Reading mutations in a minibinder against a DUF374 protein

The target is a DUF374 domain-containing protein from Cyanobacteriota.

Target sequence: MVKKRTLLNNRLLASLAGAALNCYGELFVRTSRIRIQAHPDTYRLVQEQGTAVIYALWHRHAFFIPLLRRFDRRRVAVLLSSHRDAQIVAVAVRLRGLEVVEGSSTRGGLQAYHSLRRALQQCQPVCITPDGPKGPAELVKSGVIHLAQQSGCSIVPVSVSCSRSYRLRSWDRSVLPLPLSRVVVQLGEPLWLHNSLVDSQELLAERLRHGADLAGECP

Starting binder sequence: HSPFKPDPTGLMTEYRTPNITAAEVRAMIRFFKELRRSIRPMGSDQAKRAVDRLSIMIELLKEVLRAM

Predicted starting complex, target first:
Amino acid sequence: MVKKRTLLNNRLLASLAGAALNCYGELFVRTSRIRIQAHPDTYRLVQEQGTAVIYALWHRHAFFIPLLRRFDRRRVAVLLSSHRDAQIVAVAVRLRGLEVVEGSSTRGGLQAYHSLRRALQQCQPVCITPDGPKGPAELVKSGVIHLAQQSGCSIVPVSVSCSRSYRLRSWDRSVLPLPLSRVVVQLGEPLWLHNSLVDSQELLAERLRHGADLAGECP
Amino acid sequence: HSPFKPDPTGLMTEYRTPNITAAEVRAMIRFFKELRRSIRPMGSDQAKRAVDRLSIMIELLKEVLRAM
């Protein structure tokens, strides 16, 4: 009885907090000046050809993932950890019309990989934070590289600049966007990763870091 | 059909300007206050953190309302 009541309270808490995060996200979007910029090759792949891609952005920018819906109207499958704080984000992501794939355990990680690969094979785009929730920050892990190579899909680096933000003191140092901001989301050139694992990790990290610099230059 | 258009740098770009009313901001504040009231009695560490986050969000909404 105590364990069952605790589980119900945790699920209720995640649902309520996720709904609040979704409402906050709506406030942020509707009060802010937002510019979404896509490389012409990425625009062609996604908007004209309907090709499935792997969107990649640093974990610290996860709160901006719902803005992908402004560019790609398909149900993007977002990889999130099973950690309880990620369950709040998962509710908010689903409320914005995206799909959540959970994977933070060894068993869950393999299932998540297969789910993402299956999604790509069915022309469903996916979204991954290549440095993961556990970090280190801005270190590209191998899973996203393997997924791209096995699926034959390109990785689209997504860079974010937000003029007014608050850095959470959590270990992931996530960027919480503030209302009344100027925001640039840049979808970079699609990356076709045929090189060694190390070279591919470095290229993706460079593109994510370089794109963030360009997105940060708001007029 | 598509809201994306080429910009001078060659990127395909969509712009969005702010679009919210004071009444909608007030409604969001009321919603967050009610949600905080519902969560506070749960008492767990997770519930306490959610209450703190909701309180921050309410203060940010009040700032938006004052700027309008």
């Amino acid at each position: 009885m105590v364990k069952k009541r605790t589980l119900l309270n945790n699920r209720l808490l995640a649902s309520l907090a996720g709904a609040a995060l979704n409402c906050y996200g709506e406030l942020f979007v509707r009060t802010s000046r937002i510019r979404i910029q896509a490389h012409p090759d990425t625009y062609r792949l996604v908007q004209e050809q309907g090709t499935a891609v792997i969107y990649a952005l640093w974990h610290r920018h996860a709160f901006f993932i719902p803005l992908l819906r402004r560019f790609d109207r398909r149900r993007v499958a977002v990889l999130l950890s099973s950690h309880r704080d990620a369950q709040i984000v998962a509710v908010a992501v689903r409320l914005r019309g995206l799909e959540v794939v959970e994977g933070s355990s060894t068993r869950g990680g393999l299932q998540a990989y297969h789910s993402l690969r299956r999604a790509l094979q069915q022309c469903q785009p996916v979204c991954i934070t290549p440095d993961g929730p556990k970090g280190p920050a801005e270190l590209v892990k191998s899973g996203v590289i393997h997924l791209a190579q096995q699926s034959g899909c390109s990785i689209v680096p997504v860079s974010v600049s937000c003029s007014r933000s608050y850095r959470l003191r959590s270990w992931d140092r996530s960027v919480l966007p503030l209302p009344l901001s100027r925001v640039v989301v840049q979808l970079g050139e699609p990356l076709w990763l045929h090189n060694s694992l190390v070279d591919s990790q470095e290229l993706l990290a460079e593109r994510l870091r370089h794109g963030a610099d360009l997105a940060g230059e708001c007029p | 059909h598509s809201p994306f258009k080429p910009d001078p740098t060659g990127l395909m770009t969509e712009y969005r300007t702010p679009n919210i009313t004071a009444a909608e901001v007030r409604a969001m504040i009321r919603f967050f206050k009610e949600l905080r009231r519902s969560i506070r009695p749960m008492g767990s560490d997770q519930a306490k953190r959610a209450v703190d986050r909701l309180s921050i969000m309410i203060e940010l909404l009040k700032e938006v309302l004052r700027a309008m």

Every structure here is a prediction, and every binding outcome is inferred from those structures rather than measured.

1. What does F4R do to the binder's Phe4, a loop residue resting against the target's Ile36, Tyr43, Arg70 and Phe71? The candidate is predicted to bind worse, so the starting design remains the running best. It cannot be placed on the target reliably, which leaves its new contacts unknown. A positive charge is probably a poor match for a largely hydrophobic patch that already includes an arginine.

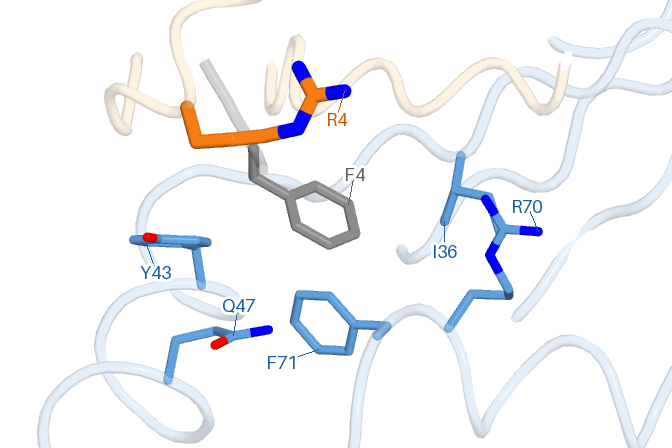
F4R is laid onto the earlier design's pose, with the old side chain in gray, the new one in orange and target residues Ile36, Tyr43, Gln47, Arg70 and Phe71 in blue. These views use one predicted model apiece and draw its polar contacts as dashes; the text follows the consensus of the predictions, so the two can differ.

2. Glu14, in the binder's second strand, forms a backbone hydrogen bond with target Ile36 and a salt bridge with target Arg70. How does E14Q fare? Predicted binding is about the same, and the mutation is not kept. Glutamine gives up the salt bridge but retains the backbone bond, which suggests that the charge pair adds little to the strand pairing.

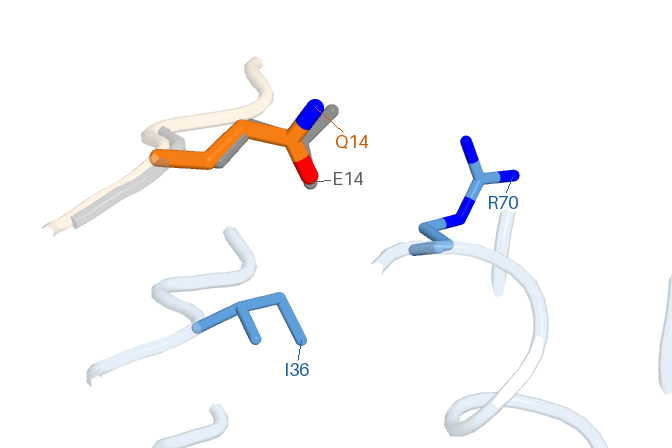
E14Q is shown with target residues Ile36 and Arg70.

3. Binder Arg16, on the same strand, bonds to the backbone of target Ile34, touches Val29 and Arg70, and lies near the like charges of Arg30 and Arg70. Binder Leu60, in the second helix, meets target Tyr24 and Leu178. What comes of R16W/L60W? The pair is predicted to be tolerated, without displacing the running best. Trp16 keeps the backbone bond, adds a hydrogen bond to the backbone of target Val29 and lies against Ile34 and Arg70, while Trp60 adds target Pro179. Both mutations may be neutral, or their effects may cancel.

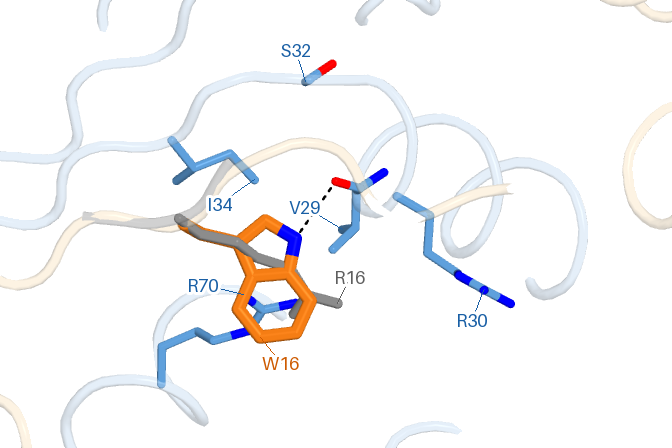
R16W is shown among target residues Val29, Arg30, Ser32, Ile34 and Arg70.

4. Does I39T matter, given that Ile39 in the binder's first helix sits against target Leu13 and Leu16? There is no clear predicted change, and isoleucine stays. The smaller, more polar threonine only grazes the two leucines, so close packing at this spot seems to contribute little.

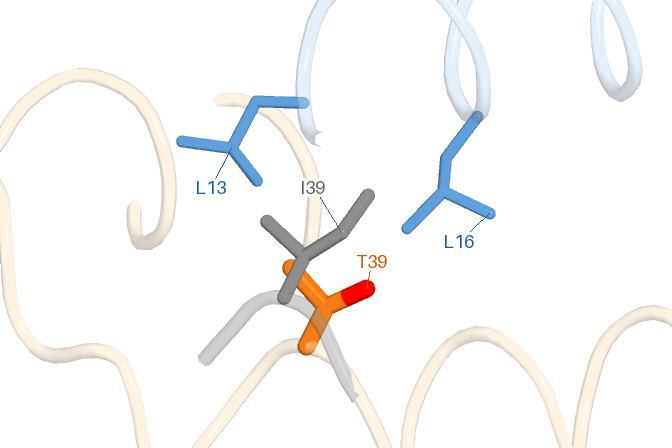
I39T appears beside target residues Leu13 and Leu16.

5. What happens when L60A shortens the binder's second-helix leucine that contacts target Tyr24 and Leu178? The result is a predicted gain, and this candidate becomes the running best. Ala60 touches target Pro179. Elsewhere on the helix, binder Gln46 now meets target Arg84 and hydrogen-bonds to its backbone, and binder Arg49 forms a salt bridge with target Asp85. A small side chain may let the whole helix settle differently, although the earlier tryptophan pair shows that bulk here need not bring a net loss.

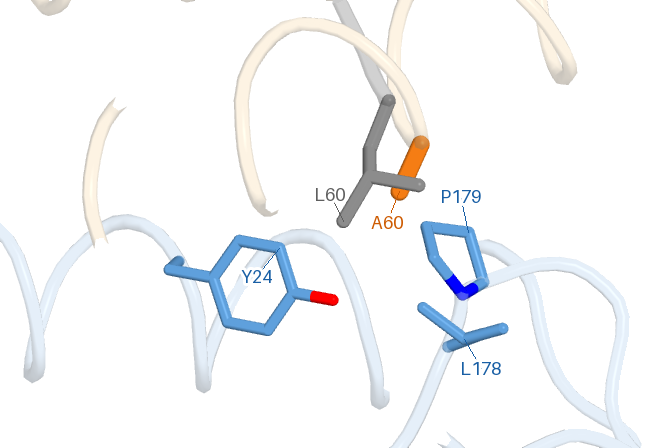
L60A is shown with target residues Tyr24, Leu178 and Pro179.

6. On the binder's second strand, Arg16 still pairs with the backbone of target Ile34 and touches Val29 and the like-charged Arg70. What is the effect of R16I? Predicted binding is far stronger, and the mutation is carried forward. Ile16 keeps the backbone bond and nestles against target Ile34, Ile36 and Arg70, though binder Thr13 loses its contact with target Arg35. The likely explanation is that a hydrophobic, strand-favoring residue removes charge repulsion while fitting the two target isoleucines. Tryptophan also removed the charge, but it did not reach Ile36 and came with a second mutation.

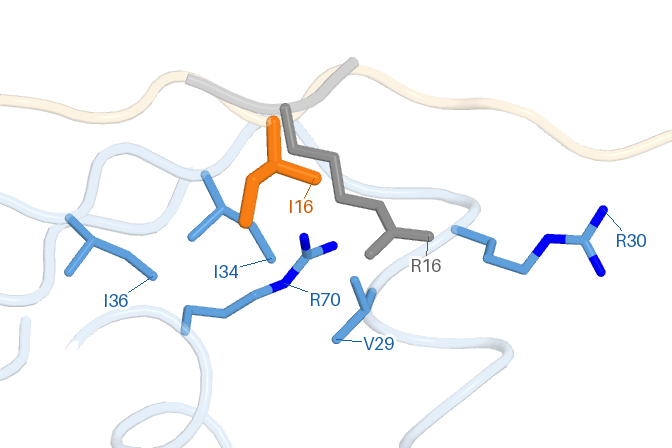
R16I is shown among target residues Val29, Arg30, Ile34, Ile36 and Arg70.

7. The binder's loop residue Phe4 contacts target Ile36, Tyr43, Arg70 and Phe71, and its second-helix Leu61 contacts target Leu27. How does F4L/L61F compare? It is predicted to bind about as well as the running best and is set aside. Leu4 retains only target Phe71, whereas Phe61 spans target Tyr24, Leu27 and Pro179. Binder Thr13 regains target Arg35, and binder Leu11 loses target Ala38. Packing added at one site may offset packing lost at the other, but the pair cannot establish that.

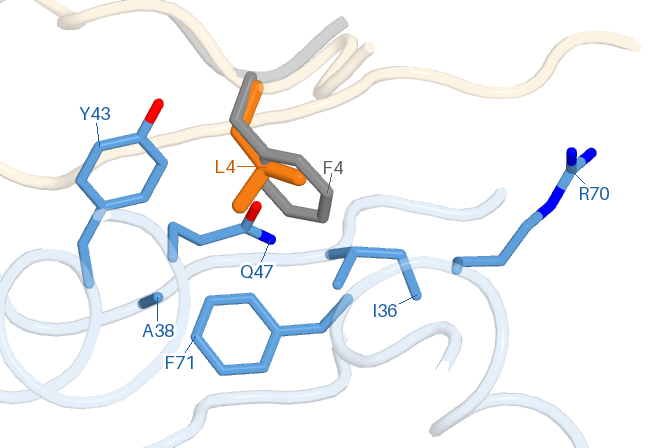
F4L appears with target residues Ile36, Ala38, Tyr43, Gln47, Arg70 and Phe71.

8. Arg53, in the binder's second helix, leans on target Leu168 and hydrogen-bonds to Ser170. What does R53L bring? It is predicted to improve binding and joins the running best. Leucine cannot make the hydrogen bond, but it contacts target Leu168, Trp171 and Leu176, while binder Met57 loses touch with Leu176. This hydrophobic cluster probably suits a nonpolar side chain better than a charged one.

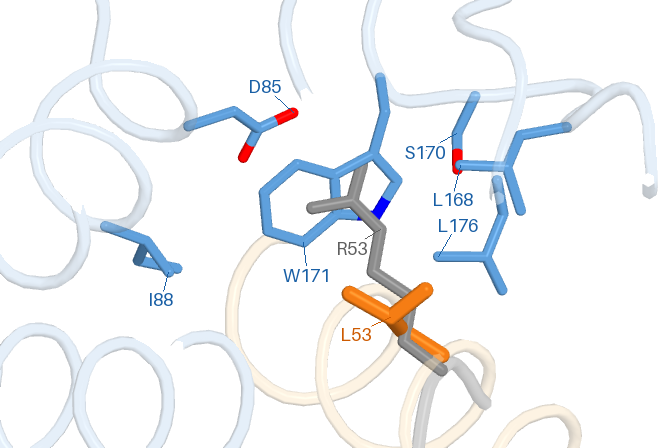
R53L is shown with target residues Asp85, Ile88, Leu168, Ser170, Trp171 and Leu176.

9. What follows from S38D, at a first-helix binder serine that just brushes target Leu16? Predicted binding holds level, so the running best is unchanged. Aspartate finds no lasting partner on the target, which is probably why it matters so little. Binder Arg49 is no longer close to the like charge of target Arg84, with no evident benefit.

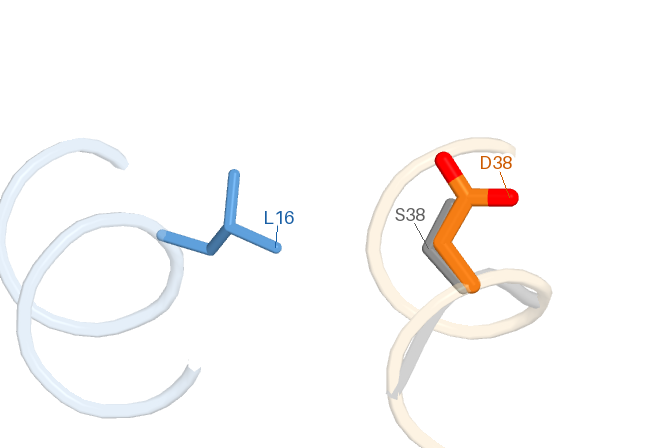
S38D appears near target residue Leu16.

10. Phe32, in the binder's first helix, lies against target Ala20, Cys23 and Tyr24. How does the interface respond to F32W? The predicted loss is large, and phenylalanine is retained. Trp32 touches target Cys23, Tyr24 and Leu27 but no longer Ala20. Binder Met57 picks up that alanine, while binder Leu35, Met42 and Gln46 lose target Ala20, Leu12 and Ile88, respectively. The larger ring probably does not fit the same space and disturbs the seating of both helices.

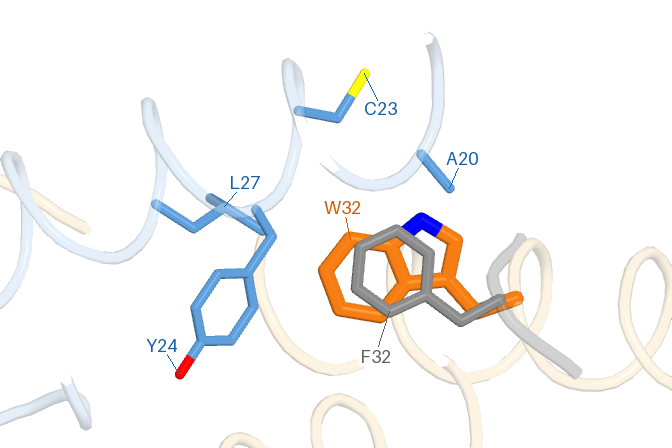
F32W is shown with target residues Ala20, Cys23, Tyr24 and Leu27.

11. The binder's loop residue Asn19 holds target Arg30 through backbone hydrogen bonds. Does N19R make a difference? The mutation is predicted to be tolerated but is not adopted. Arginine makes the same bonds, presumably because they depend on the binder's main chain rather than its side chain.

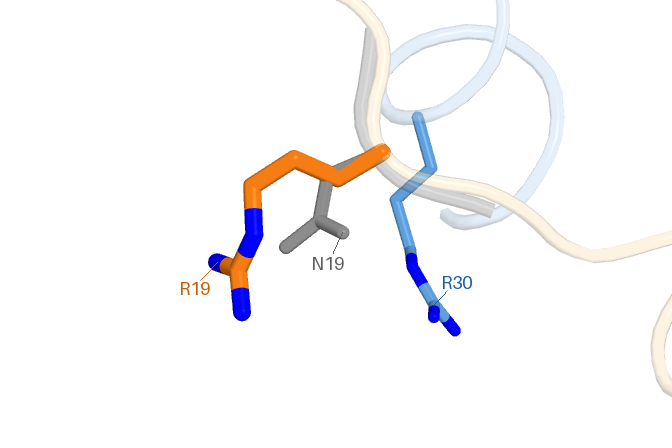
N19R appears beside target residue Arg30.

12. What about P6E, at a proline in the binder's first strand that has no consistent target contact? The prediction is essentially unchanged, and proline stays. Glutamate does not engage the target either, so this position appears to lie outside the working interface.

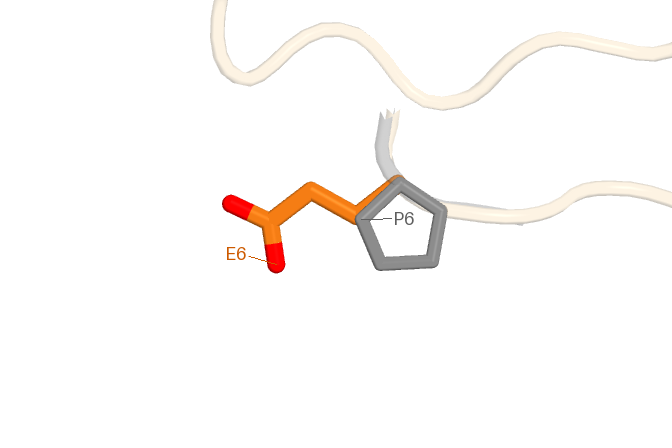
P6E is shown with no target residue near enough to draw.

13. In the binder's second helix, Ile56 rests on target Tyr166 and Ala67 only skims target Leu180. Where does I56L/A67L lead? It gives neither a predicted gain nor a loss, and the running best stands. Leu56 keeps the tyrosine contact, and Leu67 packs more fully against target Leu180. That extra contact, at the very end of the helix, may be too peripheral to count for much.

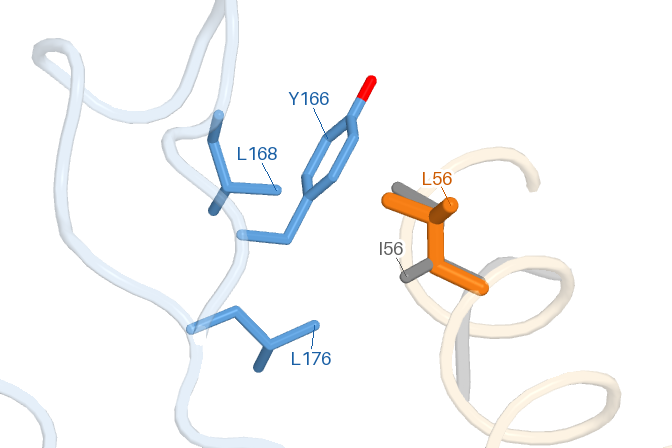
I56L is shown with target residues Tyr166, Leu168 and Leu176.

14. Leu35 in the binder's first helix contacts target Leu16 and Ala20, and Leu61 in its second contacts target Leu27. What does L35V/L61G do? Together the mutations are predicted to be advantageous, and both enter the running best. Val35 keeps both contacts, while Gly61 hardly reaches the target leucine. Binder Val25, Met28 and Phe31 gain contacts with target Leu27, Glu26 and Ala19, respectively, and binder Ile20 loses target Leu27 and Thr31. Less bulk may let the first helix sit more snugly, but neither mutation can be credited alone.

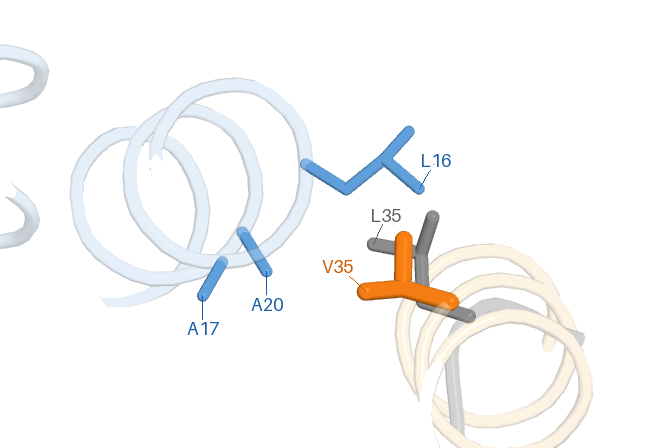
L35V appears with target residues Leu16, Ala17 and Ala20.

15. How does N19D fare in the binder loop where Asn19 bonds through its backbone to target Arg30? This candidate is predicted to bind much like the running best and is not kept. Asp19 preserves those bonds and adds a salt bridge to the arginine, and binder Ile20 regains target Leu27. The added contacts bring no clear benefit, which again suggests that the backbone does the work here.

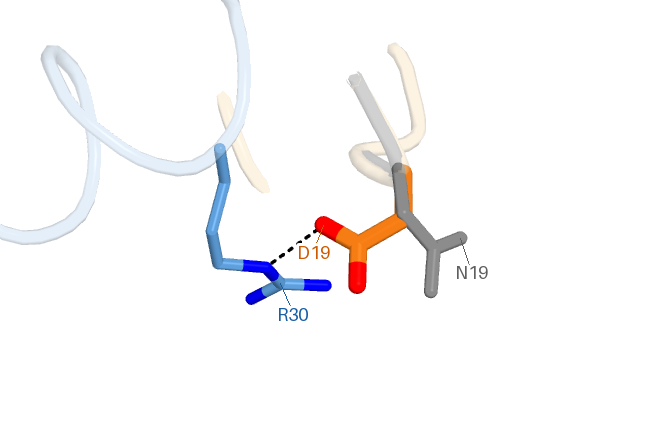
N19D is shown beside target residue Arg30.

16. Ala50, in the binder's second helix, makes only glancing contact with target Leu13, Ala17 and Ile88. What results from A50G? Predicted binding is similar, and alanine remains. Glycine has no persistent target contact, and binder Ile39 loses target Ala17. These contacts were probably too marginal to be missed.

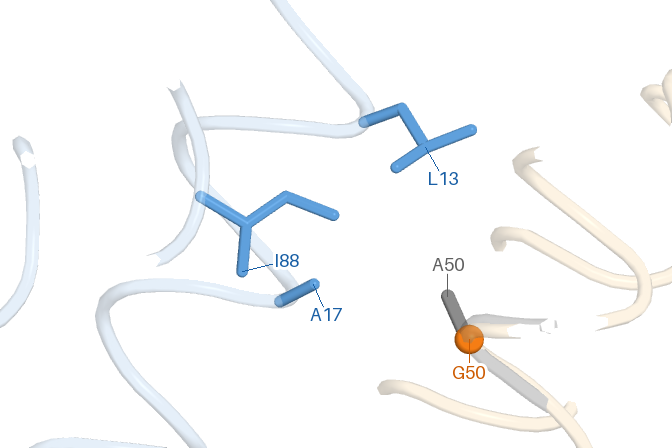
A50G appears with target residues Leu13, Ala17 and Ile88.

17. Gln46, in the binder's second helix, touches target Leu13, Arg84 and Ile88 and hydrogen-bonds to the backbone of Arg84. What does Q46D change? The mutation is predicted to be neutral and is left out. Asp46 contacts target Arg84 and forms a salt bridge with it, but gives up the other interactions and sits near the like charge of target Asp85. Binder Arg49 also stops packing against Asp85. The new attraction plausibly balances these costs.

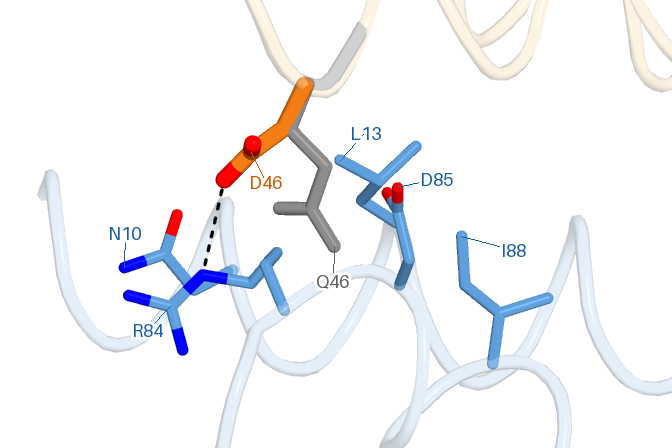
Q46D is shown among target residues Asn10, Leu13, Arg84, Asp85 and Ile88.

The best design overall carries R16I/L35V/R53L/L60A/L61G and is predicted to bind far better than the start.

Final binder sequence: HSPFKPDPTGLMTEYITPNITAAEVRAMIRFFKEVRRSIRPMGSDQAKRAVDLLSIMIEAGKEVLRAM

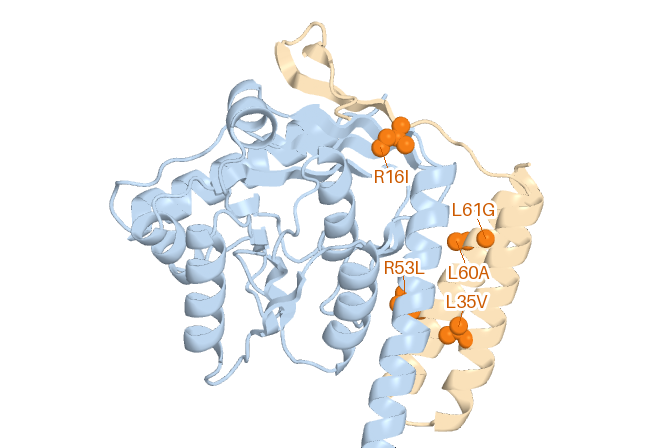
The whole final complex is shown with the target in pale blue, the binder in pale orange and the side chains that differ from the start as orange spheres.

The predictions favor a binder that pairs a strand with the target and lays two helices across its hydrophobic surface. Binder Met12, Glu14 and Ile16 bond to the backbones of target Ala38, Ile36 and Ile34, and binder Asn19 continues the backbone bonding at target Arg30. The clearest side-chain preferences are for aliphatic residues over arginine at two binder positions: isoleucine at 16, beside target Ile34 and Ile36, and leucine at 53, against target Leu168, Trp171 and Leu176. Binder position 32 favors phenylalanine against target Ala20, Cys23 and Tyr24, and position 4 appears to need a hydrophobic residue near target Phe71. Smaller residues are favored at binder position 60, where alanine does well, and at 35 and 61 when valine and glycine come together.

The changes to avoid, according to the predictions, are arginine at binder position 4 and especially tryptophan at 32. Removing a salt bridge at binder position 14, or adding one at 19 or 46, leaves predicted binding about the same, as do the mutations tried at 6, 38, 39 and 50. Against this target, well-fitted hydrophobic side chains are expected to matter more than extra charge pairs.